# Nanobody substitutions against a stress-response A/B barrel protein

The target was a stress-response A/B barrel domain-containing protein from Ustilaginomycotina.

Target sequence: MPVVHVVSFKYKDSVSSAERTELYNQFGTFQTECLYTDGKPYILDFQSSTENTSPENAGKGFHHIFISTFPSQDHVKYYLEQDPVHLAFVVKVKPALADAFIYDFEI

Starting nanobody, numbered sequentially along the chain: QVQLQESGGGLVQAGGSLRLSCKASGIESSFDFTTWYRQAPGKERELVALIARDGGSLTVDSVKGRFTISRDNVQNTVYLEMNNLKPEDTAVYYCNAYSKSVGKQYWGQGTQVTVSS

The two are predicted to dock like this:
């Protein structure tokens, strides 16, 4: 079952707009750079945004959203625990975050 | 051609120390990140530590405070310093290096670490 992995970041106030943009763009490279155990890309679909266009004003101050589709729960587990491209990004982004939202569902 | 060579494995008593090396050679010898993995008999391969070109490193909780990853850019070598070794650290240790410019990951052949009680 494919899995949709939704992530949203809320950055610390000390994090500049330039640094936020750099992190956003780096996440955007995962679709080509994250490789599974067979050496092939495995993120099936990717969408992201720097702007919450909802008129409801309920975004809770979150700045960026990223939506990735994986082929299975096994691929999500690898992404989170073993993928060195993703884990190198976690090292970089984690100090910049005030909060994060993560939600997965099967389709 | 790119080659990774691990070295520094061996037999050590519990509480001892080892330093593993992953030396890279070839046309593409500068990598965006280098990762140490290990695989114990009958277990899945697991990530141990990672170091990125731009700084930043991580070690997994099971080895935090005992293992340190570092890089020597002159020697093009990544090290894994392993202190206070335990029998559960016994495994084959592999290095993996990723090059964004080539779009490839490279694996070494592995080096055996055996920790006796």
């Amino acid at each position: 079952m494919p899995v949709v992995h939704v992530v949203s970041f809320k950055y610390k106030d000390s994090v500049s707009s330039a640094e936020r943009t750099e992190l956003y763009n780096q996440f955007g490279t995962f679709q080509t750079e994250c490789l599974y155990t067979d050496g092939k890309p495995y993120i099936l679909d990717f969408q992201s945004s720097t702007e919450n266009t909802s008129p409801e004003n309920a975004g809770k101050g979150f700045h960026h959203i990223f939506i990735s589709t994986f082929p299975s729960q096994d691929h999500v587990k690898y992404y989170l625990e073993q993928d060195p491209v993703h884990l190198a990004f976690v090292v970089k982004v984690k100090p910049a975050l005030a909060d994060a939202f993560i939600y997965d569902f099967e389709i | 051609q790119v080659q990774l060579q691990e070295s520094g494995g061996g037999l050590v008593q519990a509480g001892g120390s080892l330093r593993l090396s992953c030396k890279a050679s070839g046309i593409e010898s500068s990598f965006d990140f280098t990762t140490w993995y290990r695989q114990a008999p009958g277990k899945e391969r697991e990530l141990v530590a990672l170091i990125a070109r731009d700084g930043g490193s991580l070690t997994v909780d099971s080895v935090k405070g005992r293992f340190t990853i570092s890089r020597d850019n002159v020697q093009n070598t990544v090290y894994l310093e392993m202190n206070n070794l335990k029998p559960e650290d016994t495994a084959v240790y592999y290095c993996n290096a990723y090059s964004k410019s080539v779009g490839k990951q490279y694996w070494g052949q592995g080096t055996q670490v055996t920790v006796s009680s």

All structures and binding outcomes described here were computed, and none was measured.

## Variant 1

The starting nanobody, which served as the template, had no reliable placement on the target, so its residues had no assignable partners. F33A/L50H/L58I/Y98E altered all three of its CDR loops. With these substitutions, the binder was expected to bind less tightly. Its placement also remained uncertain, leaving no contacts to explain the decline.

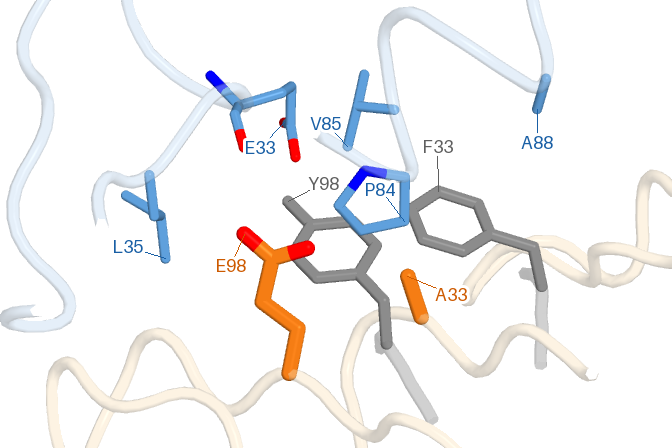
Y98E and F33A near target E33, L35, P84, V85 and A88, with old side chains gray, new ones orange and target residues blue. Dashes in these pictures mark polar contacts in a single prediction; some don't hold up in repeat predictions, and the text doesn't count them.

## Variant 2

F33Y/K100F added a hydroxyl in CDR1 and traded a positive charge in CDR3 for an aromatic ring. As a result, predicted affinity fell. No dependable binding mode emerged.

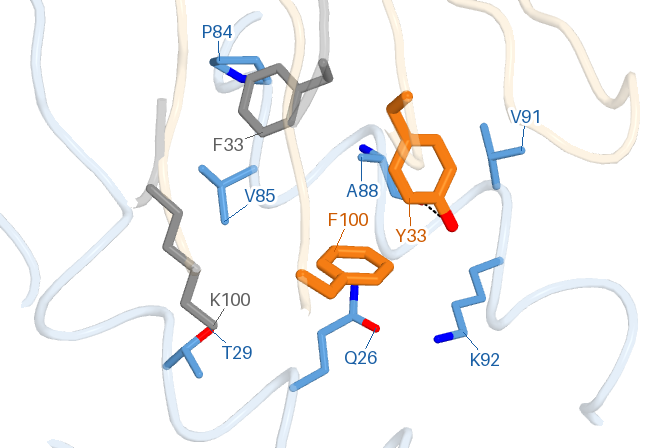
F33Y and K100F with target Q26, T29, P84, V85, A88, V91 and K92.

## Variant 3

T35I/L50R/L58R/Y98S put two arginines in place of CDR2 leucines, enlarged a CDR1 threonine and removed a CDR3 ring. The binder bearing them was modelled as engaging the target less tightly than the template did. Its orientation was too uncertain to suggest a cause.

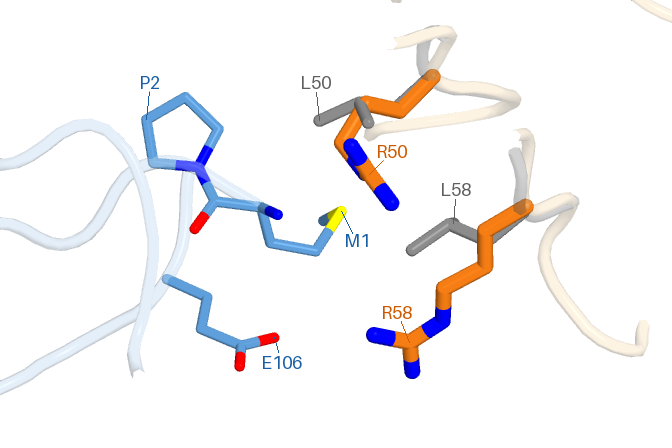
L50R and L58R near target M1, P2 and E106, with the old binder superimposed on the new pose.

## Variant 4

Y98W/K100I made CDR3 more hydrophobic, with a larger ring and a branched side chain in place of lysine. With this pair, the binder was expected to bind more weakly. The added nonpolar surface found no reliable partner.

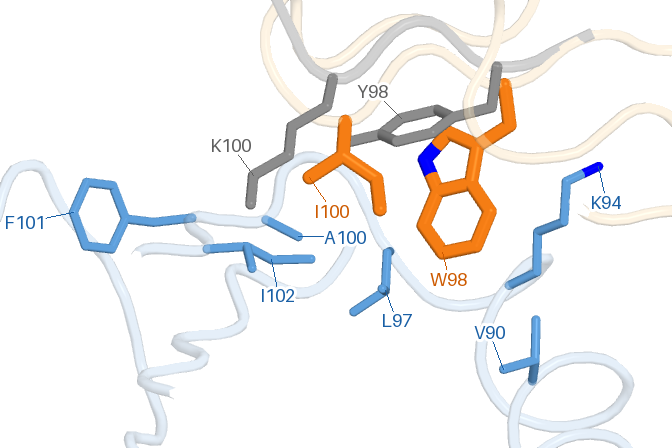
Y98W and K100I near target V90, K94, L97, F101 and I102, with the old binder overlaid on the new pose.

## Variant 5

L58I/Y98L shifted a side-chain branch in CDR2 and replaced the CDR3 tyrosine with an aliphatic residue. Computed affinity dropped as a result. The complex was again poorly defined, so neither substitution could be singled out.

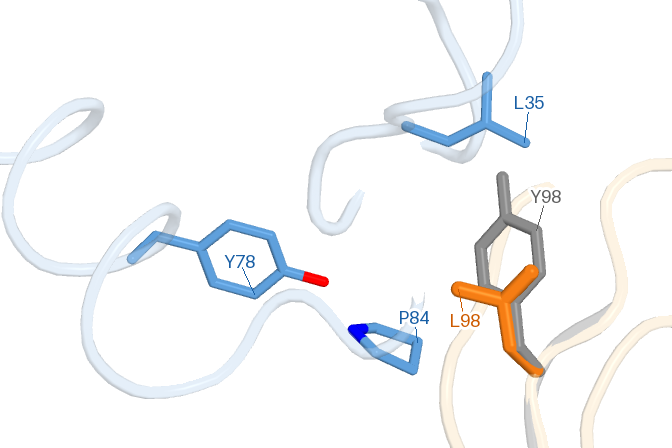
Y98L near target L35, Y78 and P84, with the old binder superimposed on the new pose.

## Variant 6

G56N/S57A/L58W/Y98N rewrote three consecutive CDR2 residues and put a small amide in CDR3. This binder was predicted to hold the target less tightly than the template did. There was no trustworthy interface from which to read a reason.

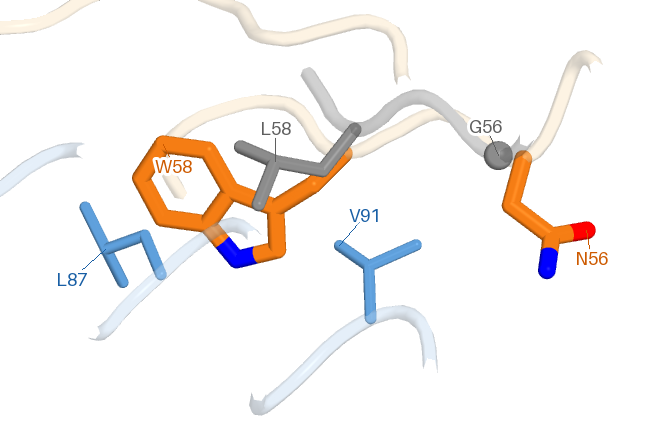
L58W and G56N with target L87 and V91.

## Variant 7

L50F/S57W/L58I/Y98F introduced two aromatic residues into CDR2 and removed the hydroxyl from the binder's Y98. With these substitutions, weaker binding was expected. The extra rings did not settle the nanobody on any site.

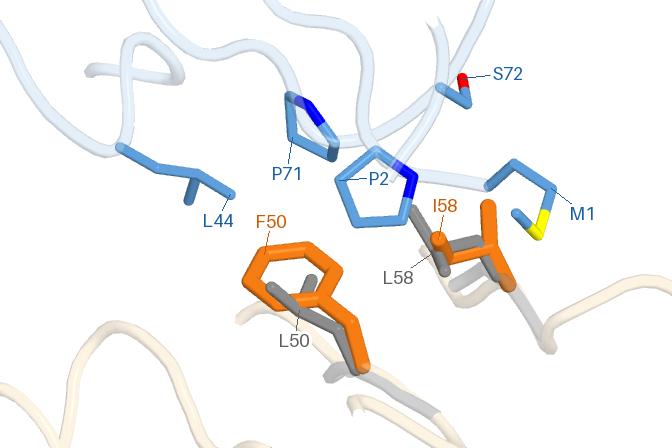
L50F and L58I near target M1, P2, L44, P71 and S72, with the old binder overlaid on the new pose.

## Variant 8

F33Y alone added a hydroxyl to the CDR1 ring. Predicted affinity was essentially neither gained nor lost, and the template was kept. With both complexes uncertain, this said little about what the position preferred.

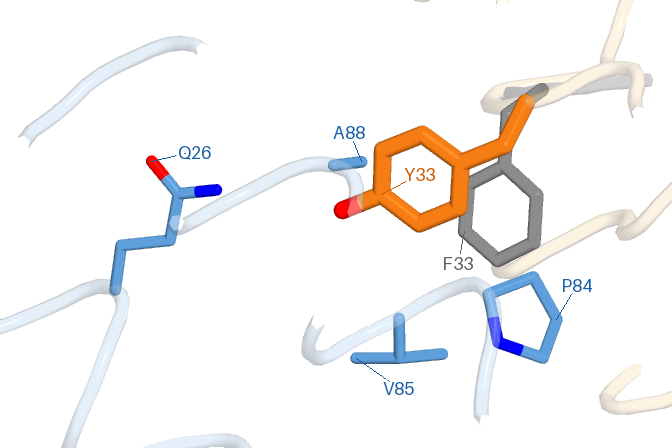
F33Y with target Q26, P84, V85 and A88.

## Variant 9

Y98R replaced the CDR3 tyrosine, which had no defined partner, with a long, positively charged side chain. The resulting binder was predicted to engage the target far more tightly than the starting nanobody, and it became the template.

The nanobody now had a credible position on a helical surface of the target. R98 only grazed target E33, P84 and V85, while the binder's K100 formed a salt bridge with target E33. Extra positive charge near that glutamate may have helped in this background, but such light contacts did not explain the size of the gain.

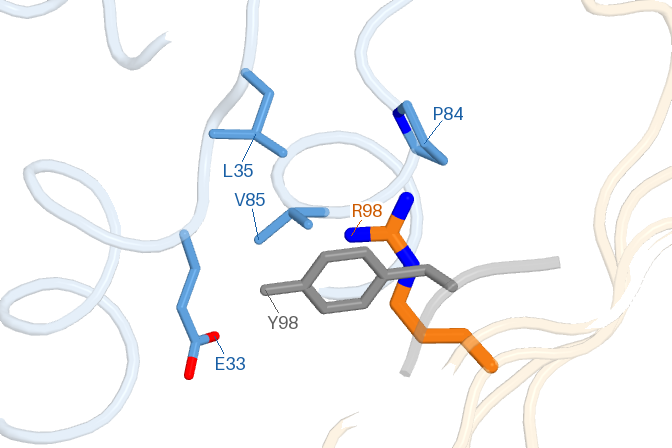
Y98R with target E33, L35, P84 and V85.

## Variant 10

T35V/L50V/S57T/L58I changed four binder residues at the interface. T35 had brushed target P84, and S57 had brushed target V91. L50 had rested against target P84, L87 and A88, and L58 against target L87 and V91. With these substitutions, the binder was expected to bind far less tightly.

The defined binding mode disappeared. Valine and isoleucine branch closer to the backbone than leucine does and may have fitted this nonpolar patch poorly, although the four effects could not be separated.

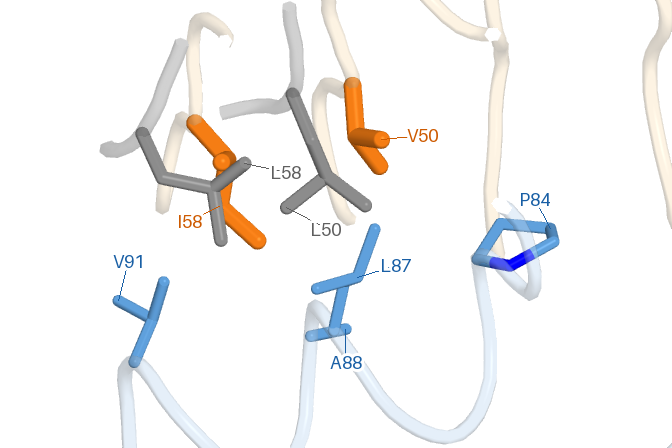
L50V and L58I with target P84, L87, A88 and V91.

## Variant 11

A52I/K100R enlarged a CDR2 alanine that had only just reached target V91, and replaced the CDR3 lysine paired with target E33. As a result, predicted affinity rose sharply, and this variant became the template.

I52 lay against target A88, V91 and K92. R100 preserved the salt bridge, added packing against target Q26 and formed a hydrogen bond with target T29. Isoleucine probably filled space that alanine left open, while arginine's broad guanidinium group could serve several partners. Either substitution, or both, could have driven the gain.

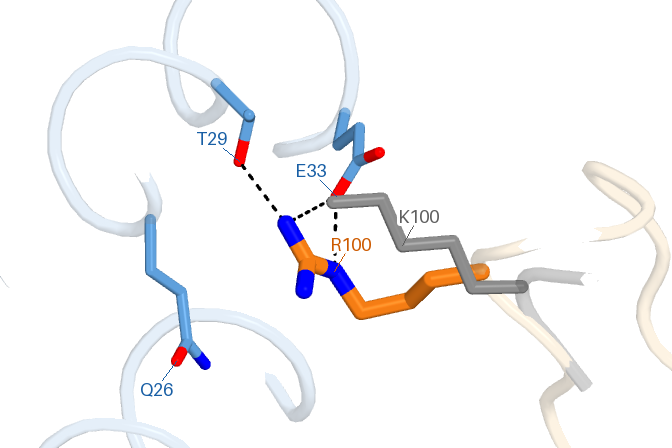
K100R with target Q26, T29 and E33.

## Variant 12

I52V/R100N shortened both newly installed residues, the isoleucine against target A88, V91 and K92 and the arginine reaching target Q26, T29 and E33. This binder was modelled as engaging the target less tightly than the template did.

V52 kept the same partners, but N100 made no lasting contact. The binder's R98 gained a hydrogen bond to the backbone of target E33. The likeliest cause of the decline was that asparagine, short and neutral, could not replace arginine's salt bridge and reach.

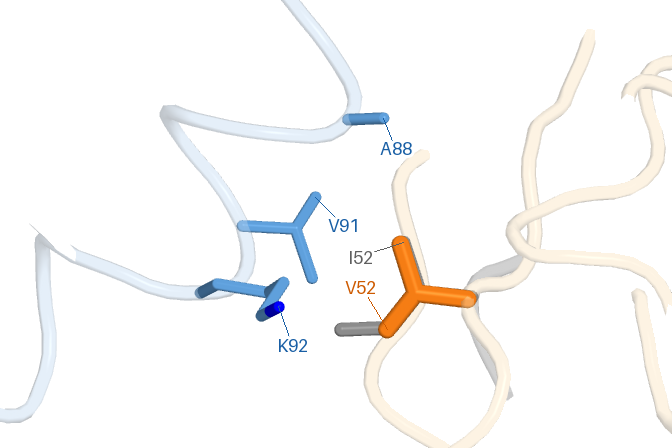
I52V with target A88, V91 and K92.

## Variant 13

I52L/R98L put leucine in place of the isoleucine contacting target A88, V91 and K92, and of the arginine skimming target E33, P84 and V85. With this pair, the binder was expected to bind less tightly.

L52 retained its partners, whereas L98 had no persistent contact. The binder's R100 also lost its packing on target Q26 and its hydrogen bond to target T29. This suggested a disturbance in CDR3, perhaps because leucine offered no polar group to target E33, though I52L may have contributed.

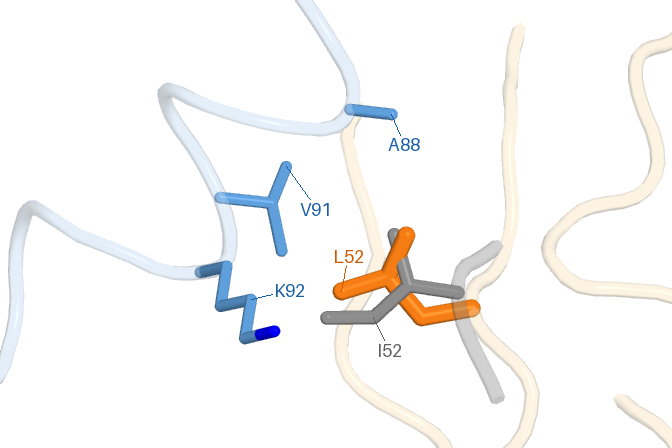
I52L with target A88, V91 and K92.

## Variant 14

L58M/R98Y/K104R/Q105H changed one residue in CDR2 and three in CDR3. L58 had packed against target L87 and V91, R98 had lightly touched target E33, P84 and V85, and K104 and Q105 had made no stable contact. Together the substitutions raised predicted affinity, and the variant became the template.

M58 kept leucine's partners, R104 made no steady contact, and H105 grazed target P84. The restored Y98 both packed against target E33 and hydrogen bonded to it. The binder's R100 gained packing on that glutamate while losing its hydrogen bond to target T29. Closer engagement of target E33 was a plausible reason for the gain, but no substitution was isolated. Tyrosine, present in the poorly placed starting nanobody, evidently could work once its surroundings had changed.

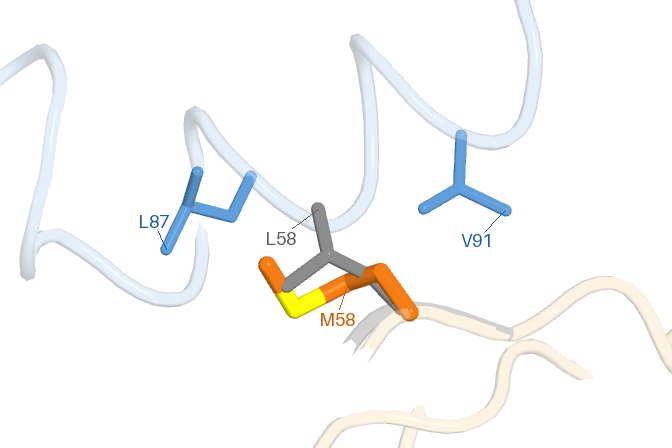
L58M with target L87 and V91.

## Variant 15

H105N replaced the CDR3 histidine that brushed target P84 with a smaller amide. The binder bearing it was predicted to engage the target about as tightly as the template, which was retained. N105 had no consistent partner, suggesting that the histidine's glancing contact contributed little.

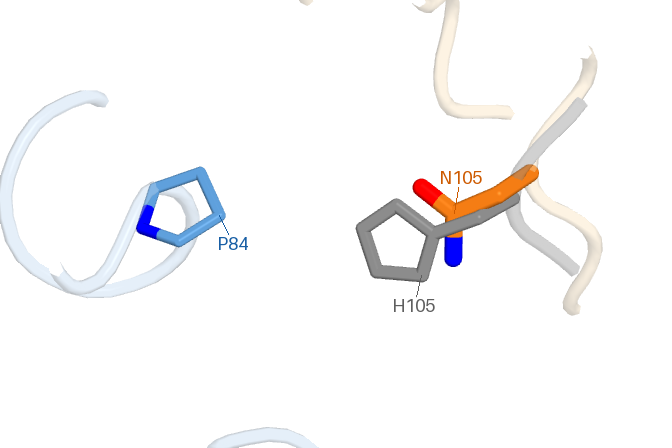
H105N with target P84.

## Variant 16

F33Y/I52S added hydroxyl groups at two nonpolar binder positions. F33 had packed against target P84, V85 and A88, and I52 against target A88, V91 and K92. With these substitutions, the binder was expected to bind far less tightly.

Y33 kept the ring's partners, but S52 only skimmed target V91. In CDR3, Y98 lost its packing on target E33, and R100 lost its packing on target Q26. Removing hydrophobic bulk at position 52 was the more likely cause. F33Y could not be excluded, since its neutral result alone had come without a defined interface.

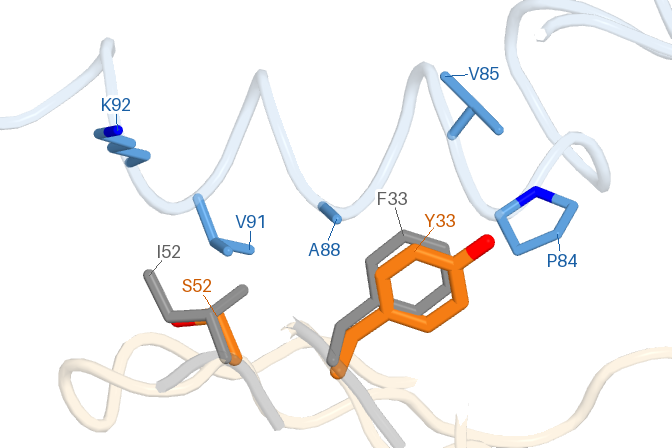
F33Y and I52S with target P84, V85, A88, V91 and K92.

## What the target wants from a binder

The best design was variant 14, which differed from the start by A52I/L58M/K100R/K104R/Q105H. It was predicted to bind far more tightly than the starting nanobody, with a confidently modelled interface.

Final sequence: QVQLQESGGGLVQAGGSLRLSCKASGIESSFDFTTWYRQAPGKERELVALIIRDGGSMTVDSVKGRFTISRDNVQNTVYLEMNNLKPEDTAVYYCNAYSRSVGRHYWGQGTQVTVSS

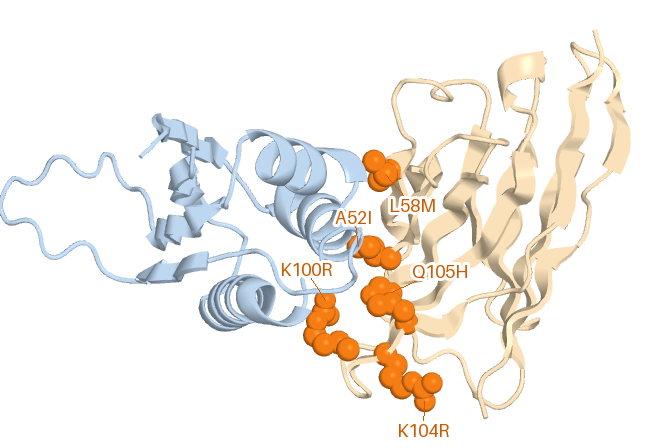
The whole final complex, with the target pale blue, the binder pale orange and side chains differing from the start as orange spheres.

The predictions favored hydrophobic coverage of the target's helical surface from P84 to K92. Binder F33 covered target P84, V85 and A88, while L50 covered target P84 and A88. Position 52 suited a substantial aliphatic residue, with isoleucine in the best design, and position 58 accepted leucine or methionine against target L87 and V91. Framework L47, never varied, packed against target Q82, P84 and L87 and made a backbone hydrogen bond to that glutamine.

The other favored feature was polar engagement of target E33. This called for a long, positive side chain at binder position 100, preferably arginine, beside a hydrogen-bond donor such as tyrosine or arginine at 98. Binder positions 104 and 105 contributed little direct contact.

The predictions argued against a small polar residue at binder position 52, a short neutral one at 100, leucine at 98, and beta-branched replacements at 50 and 58 together. Each of these cautions came from combined substitutions, so they remained inferences.